Scientist: The surface our nanobody covers on the ribonuclease VapC from Acidimicrobiia is a patch of helices, loops and strand, mixing hydrophobic and polar side chains.

The target is: MIVDASVGVEIVRKTPLGQRAIQLLDDDLHAPDIFLAEVFHVLKRMTVLKQITSRDAKISAALVGQMPLTFLTVSNYQSQLWDEATKVSSYDAHYVVLAKSLGQPIITLDEKLMRRKDLGVEFVVVR

The starting nanobody is: QVQLAESGGGLVQAGGSLRLSCAASGRISGSFLMGWFRQAPGKERDFVAGILGSDGSTYYADSVKGRFTITRDNYKNTLYLQMDSLKPEDTAVYYCKGAFFDLDSGRYKLVWGQGTLVTVSS

The predicted pose of the binder on its target:
């Protein structure tokens, strides 16, 4: 199962969607190497918007580091990465390439992404 | 092979209390996540309470806040759920779930228990 960064944030922020995500987690958990950068970006934005304190963001970041994820690089998939980036965001393309490489679903909050039947990837939608 | 076993389910009167246990077995050296879920007849499985990370921060579904208390004994690798002020709507099969570092495989494993039935009569 490939874990989307937004799902990681909901889990460590202990939200209702994070509670649903924990229930849906199954098998070995993977993420692309950009996952941590994306999580940090989200947490930083939440502090700028004053939705959480800097202390809360630091606690959440530490919890992300404890998540049972295997990080995998997509550095050997540059051509495939670009092909997917013509269809989705460059960040989402990393998840799509990894999901195809492993033959595994992506767990995500993004219902719009799951409607992309042309991607050839299975999704587990947290709702 | 990491396994979870729930115990402590049963029949209890409304307003009563029950304590569930979830014992982890196998060659493990830590956990990221332990939590309780429940499935009432004809309903989807829902989150009840969880402990996250090594610091053991707790969180609860709104429906059980103030009535249920989750605790963890890291020495025994056992999760507890103290259920007070029980209501008929708490009637469900209760499952524990956890993510444990398996020393044999060198990987985290996600594991469900088999469940324990709690029946709250009016």

How should I read the comparisons?

Colleague: All structures and outcomes here are computed, with each modelled interface assessed and nothing measured. Each mutant is compared with the template, the best design so far. Mutations are always in the binder, and numbering runs sequentially along each chain, without an antibody scheme.

Scientist: Take F32->S, K97->E and R107->Y. In CDR1, F32 rests on target Q66, M67 and P68. In CDR3, K97 hydrogen-bonds to the backbone of target I22, Q23 and L25, while R107 has no steady contact.

Colleague: Predicted binding is greatly reduced, and no reliable pose emerges. Lysine suits backbone carbonyls at a helix end, which glutamate would probably repel, though losing the phenylalanine may also matter.

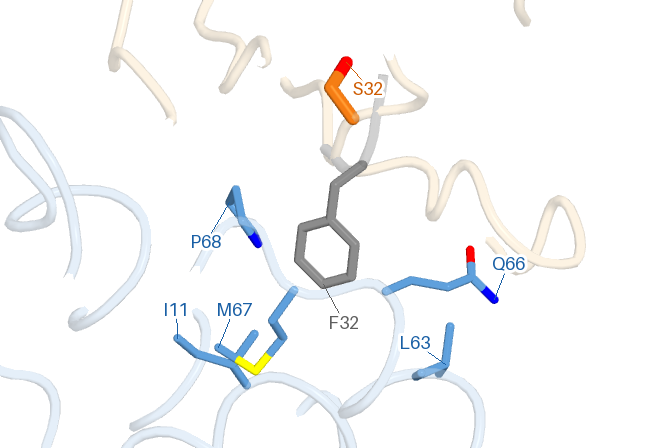
F32->S overlaid on the template's pose near target Q66, M67 and P68, with the old side chain gray, the new one orange and target residues blue. Each close-up shows one of several predicted models, with close polar atoms joined by dashes; the description keeps to bonds found in a majority of the models.

Scientist: What about F32->R with Y108->H? F32 has the same contacts, and Y108 in CDR3 lies against target P68.

Colleague: The modelled interface improves, making this the template. R32 keeps only Q66, and H108 stays on P68. Binder L33 gains target P68, and binder L52 leaves target I11 and K14 for L63. The binder seems to settle differently, but neither mutation can be credited alone.

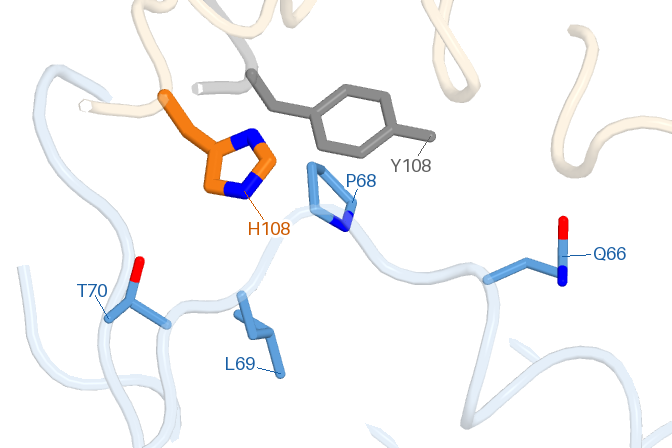
Y108->H beside target Q66, P68, L69 and T70.

Scientist: Next come S54->G and K97->V. S54 in CDR2 hydrogen-bonds to target Q66, and K97 holds the backbone of target I22, Q23 and L25.

Colleague: This mutant is predicted to bind far more weakly, with no dependable pose. Neither replacement has a side chain that can hydrogen-bond, so two polar anchors probably go at once.

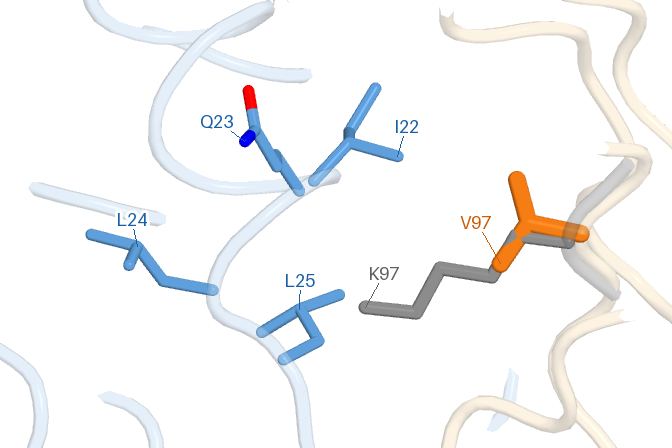
K97->V overlaid on the template's pose near target I22, Q23 and L25.

Scientist: And S57->D, R107->G and L110->A? S57 in CDR2 hydrogen-bonds to target K14 and touches L63. R107 now forms a salt bridge with target D28, and L110 in CDR3 sits on target L25, D26 and L29.

Colleague: The modelled interaction gets stronger, and all three are carried forward. D57 forms a salt bridge with K14, while G107 gives up D28 and only grazes target T70. A110 keeps the leucine's partners and adds a backbone-to-backbone hydrogen bond with target D27, as H108 does with target L29. Smaller side chains may let CDR3 lie closer, though the new charge pair could contribute too.

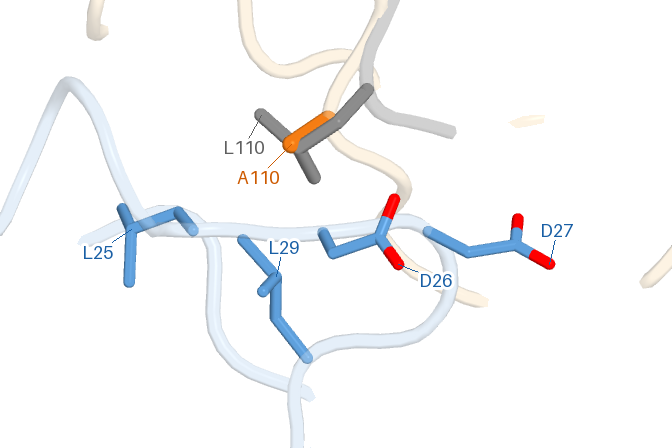
L110->A beside target L25, D26, D27 and L29.

Scientist: Consider G53->A, S54->G and K97->Y. G53 in CDR2 brushes target L63 and Q66, S54 bonds to Q66, and K97 bonds to the backbone around target I22 and touches that residue.

Colleague: The modelled interface deteriorates sharply, leaving the pose uncertain. Tyrosine is probably a poor substitute for a compact charged amine, but the CDR2 mutations could share the blame.

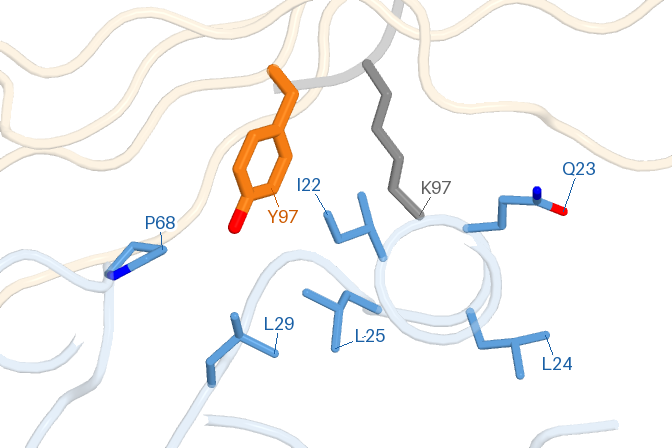
K97->Y beside target I22, Q23, L25 and P68.

Scientist: How about R32->F, H108->F and A110->F? R32 touches target Q66. H108 lies on target P68 and L69 with backbone bonds to L29 and T70, and A110 covers target L25, D26 and L29 while bonding to D27.

Colleague: Predicted binding is essentially unchanged, so the template stays. F32 regains M67 and P68, and F110 adds P68, but F108 keeps only P68, and binder L33 and A99 lose that proline. Extra aromatic packing seems to offset the lost contacts.

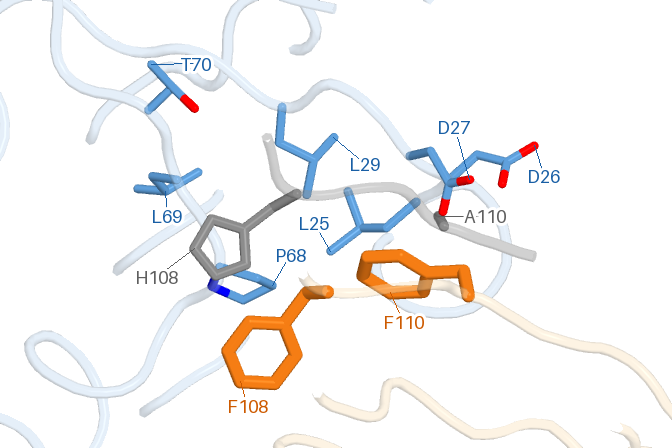
A110->F and H108->F near target L25, D27, L29, P68 and T70.

Scientist: Now I28->T, R32->T and F100->Y. R32 leans on target Q66, while I28 in CDR1 and F100 in CDR3 have no steady partner.

Colleague: Together they are expected to help, and this becomes the template. T32 hydrogen-bonds to the backbone of Q66, while T28 and Y100 still make no steady contact. That short polar link is the likeliest reason, although indirect effects of the other two remain possible.

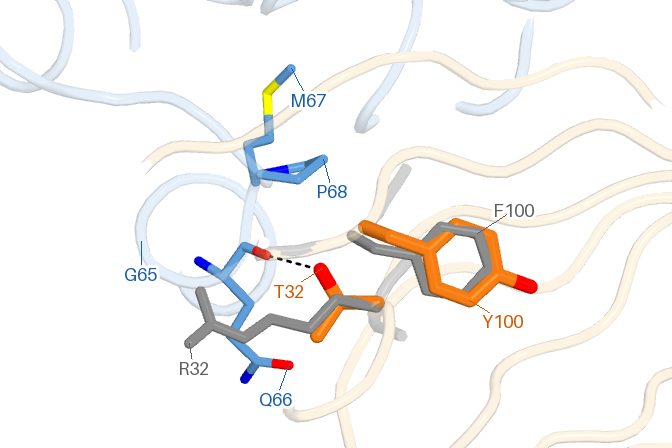
R32->T and F100->Y near target Q66, M67 and P68.

Scientist: What follows from T32->L, L33->V and K97->G? T32 has that bond to Q66, L33 in CDR1 bridges target I22 and P68, and K97 touches target L25 alongside its backbone bonds.

Colleague: The modelled interaction gets much weaker, and the binder has no trustworthy placement. Leucine and glycine cannot supply the side-chain hydrogen bonds, and valine may be too short to span I22 and P68.

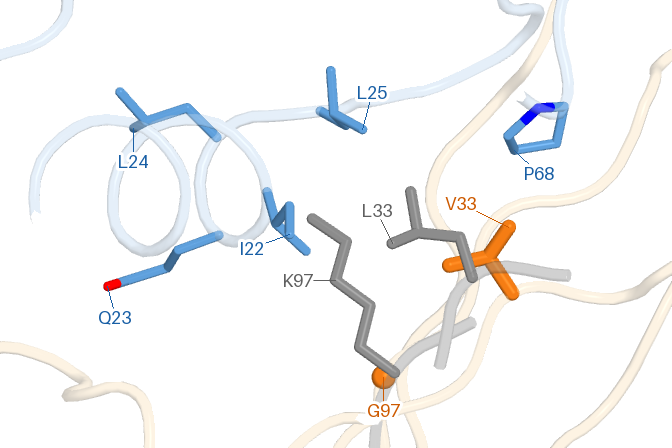
L33->V and K97->G overlaid on the template's pose near target I22, Q23, L25 and P68.

Scientist: Suppose we take L52->I, Y59->F and K97->A. In CDR2, L52 contacts target I11, K14 and L63, and Y59 contacts target K14 and Q19. K97 grips the target backbone as before.

Colleague: Predicted binding falls steeply, with no clear pose. The CDR2 swaps look conservative, so the missing lysine is a natural suspect, but isoleucine's different branching could matter too.

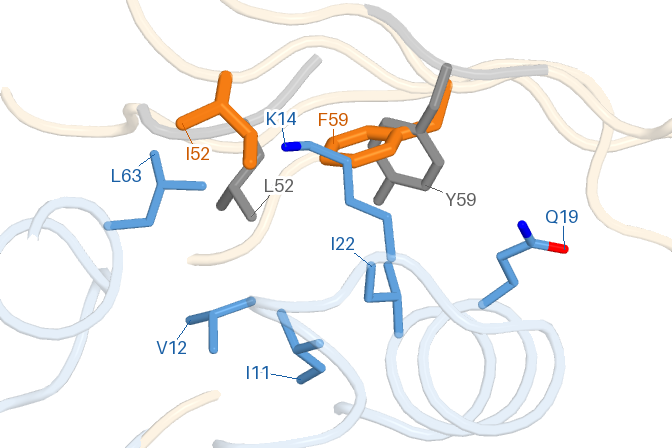
L52->I and Y59->F overlaid on the template's pose near target I11, K14, Q19 and L63.

Scientist: And L52->I with K109->T and A110->P? L52 sits on target I11, K14 and L63. K109 in CDR3 touches target D27 and forms a salt bridge with D28, and A110 has its backbone bond to D27.

Colleague: These are expected to hurt badly, and no convincing pose forms even with K97 intact. Threonine has no charge for D28, and proline has no backbone NH to donate, so the hold on this acidic loop probably suffers. L52->I remains a suspect as well.

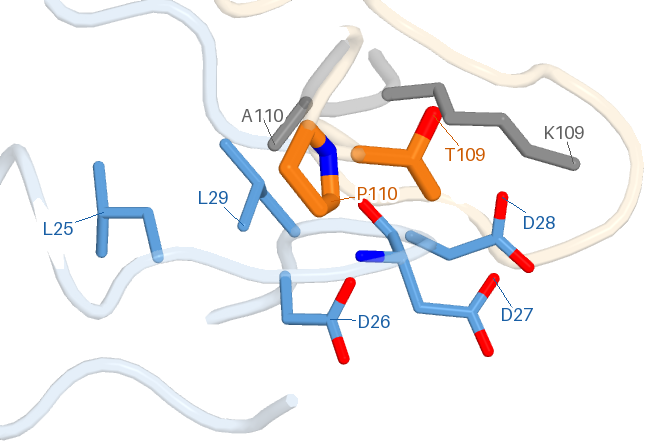
A110->P and K109->T overlaid on the template's pose near target D26, D27, D28 and L29.

Scientist: What of Y59->H and A110->G? Y59 lies against target K14 and Q19, and A110 against target L25, D26 and L29, bonded to D27.

Colleague: The pair is predicted to bind more weakly. H59 keeps K14 and hydrogen-bonds to Q19, but G110 only skims the loop and loses the D27 bond. Binder H108 also loses its bond to target T70. Alanine's methyl group may help seat CDR3, though histidine's share is unresolved.

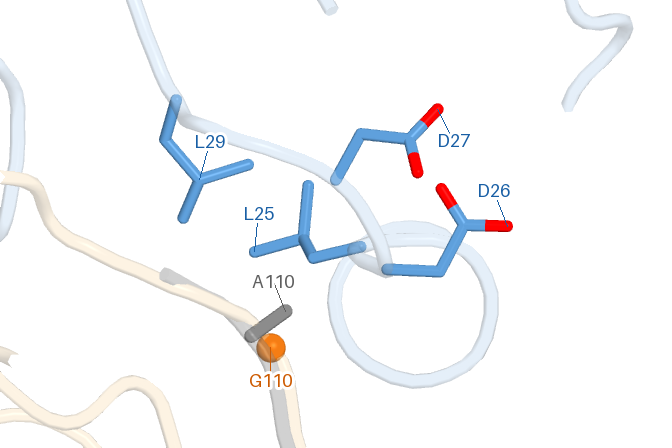
A110->G beside target L25, D26, D27 and L29.

Scientist: Then L52->K and K109->R? L52 contacts target I11, K14 and L63, and K109 pairs with target D28.

Colleague: The modelled interface deteriorates severely, without a settled pose. Arginine preserves the charge at 109, so the likelier cause is lysine at 52, which would put a positive charge among hydrophobic residues and beside target K14.

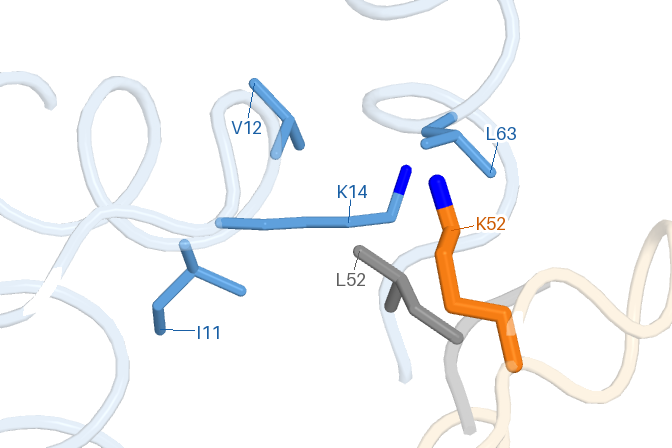
L52->K overlaid on the template's pose near target I11, V12, K14 and L63.

Scientist: Take T32->V, G53->S and Y59->K. T32 bonds to target Q66, G53 lightly touches target L63 and Q66, and Y59 rests on target K14 and Q19.

Colleague: Predicted binding is much reduced, and the pose is unreliable. Valine lacks threonine's hydroxyl, serine may crowd the glycine's spot, and lysine could repel K14. Any of these might be responsible.

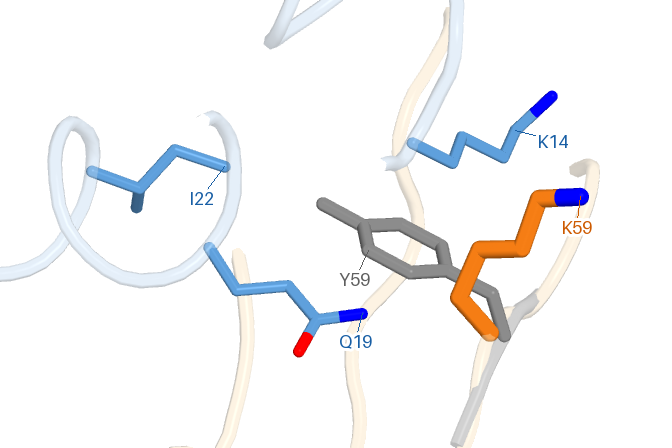
Y59->K overlaid on the template's pose near target K14, Q19 and I22.

Scientist: How do D57->E and G107->R fare? D57 has its salt bridge with target K14, and G107 just grazes target T70.

Colleague: The modelled interaction stays about the same, and the template is kept. E57 preserves the salt bridge and also lies against K14, while R107 pairs with target D28 again. Either acid seems to serve at 57, and the contacts don't explain why the added bridge brings no gain.

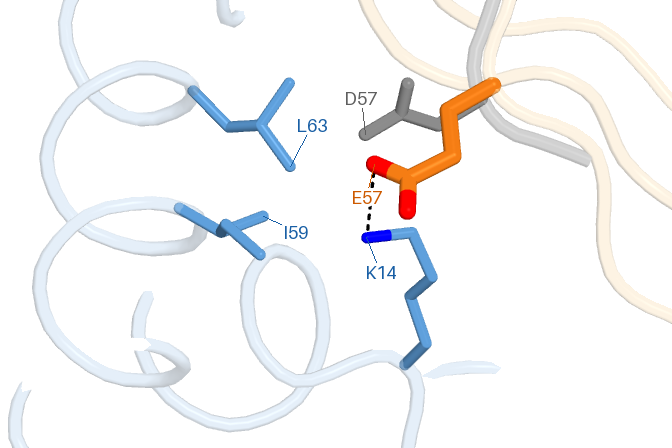
D57->E near target K14, I59 and L63.

Scientist: What about L52->P, Y59->V and K97->R? L52 touches target I11, K14 and L63, Y59 touches target K14 and Q19, and K97 bonds to the backbone of target I22, Q23 and L25.

Colleague: This one is predicted to bind far more weakly, with no credible pose. Arginine keeps the charge but may fit poorly. Proline could distort CDR2 and valine has less reach than tyrosine, so arginine cannot be judged alone.

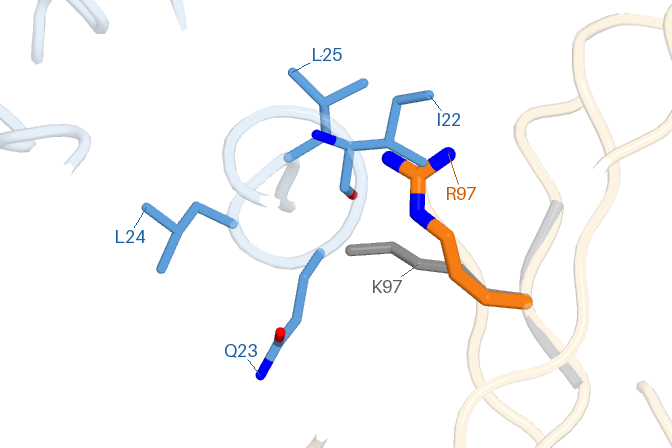
K97->R overlaid on the template's pose near target I22, Q23 and L25.

Scientist: Consider L33->E, K97->F and A110->F. L33 spans target I22 and P68, K97 makes those backbone bonds, and A110 sits on the target loop around D26.

Colleague: Again the modelled interaction gets much weaker, and no firm pose appears. Phenylalanine at 110 is tolerated in an earlier mutant, which points toward the lost lysine or a glutamate placed against hydrophobic residues.

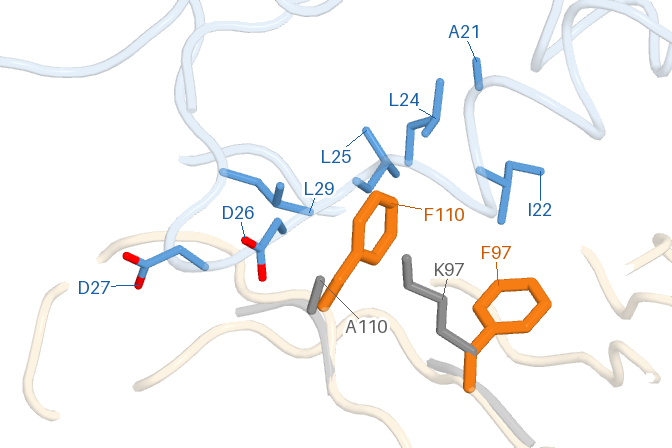
A110->F and K97->F overlaid on the template's pose near target I22, L25, D27 and L29.

Scientist: And L52->F with H108->Y? L52 meets target I11, K14 and L63. H108 lies on target P68 and L69, with backbone bonds to L29 and T70.

Colleague: Predicted binding barely moves, so the template stays. F52 keeps I11 and L63 and trades K14 for target V12, Q66 and M67, while Y108 reproduces the histidine's contacts. The patch at 52 apparently has room for a larger hydrophobic group, and the bonds at 108 use the backbone, which both residues share.

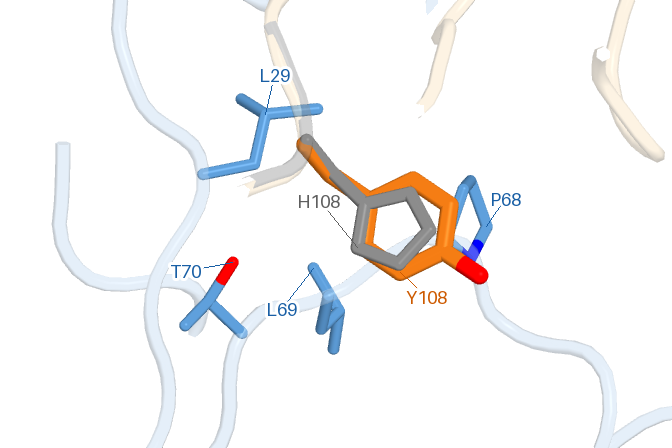
H108->Y beside target L29, P68, L69 and T70.

Scientist: Which design comes out best overall?

Colleague: The current template, which differs from the start by I28->T, F32->T, S57->D, F100->Y, R107->G, Y108->H and L110->A. It is predicted to bind much more tightly than the start, with a confidently modelled interface.

Its sequence is: QVQLAESGGGLVQAGGSLRLSCAASGRTSGSTLMGWFRQAPGKERDFVAGILGSDGDTYYADSVKGRFTITRDNYKNTLYLQMDSLKPEDTAVYYCKGAYFDLDSGGHKAVWGQGTLVTVSS

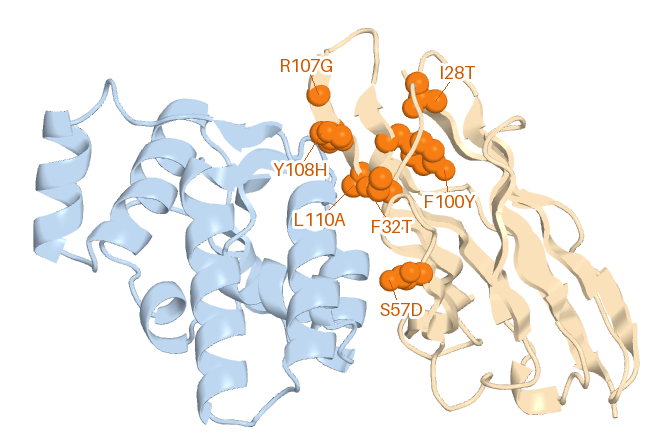
The final complex, with the target pale blue, the binder pale orange and side chains that differ from the start as orange spheres.

Scientist: So what does this target want from a binder?

Colleague: The predictions favor lysine at binder 97, facing the backbone of target I22, Q23 and L25. Every mutant replacing it loses its pose, although each carries other mutations too. They favor hydrophobic residues at 33, between target I22 and P68, and at 52, where leucine or phenylalanine covers target I11 and L63. Binder T32 and S54 supply hydrogen bonds to target Q66, an acid at 57 meets target K14, and Y59 lies alongside. Framework residues F37, R45, F47 and W112 cover the target helix around Q19 to Q23.

In CDR3, they favor backbone pairing with target D27 and L29, with histidine or tyrosine at 108, lysine at 109 facing target D28, and alanine at 110, where phenylalanine also seems tolerable. With the caution that these mutations all come in groups, the predictions argue against replacing K97, putting charges at 33 or 52, isoleucine or proline at 52, lysine at 59, and glycine or proline at 110.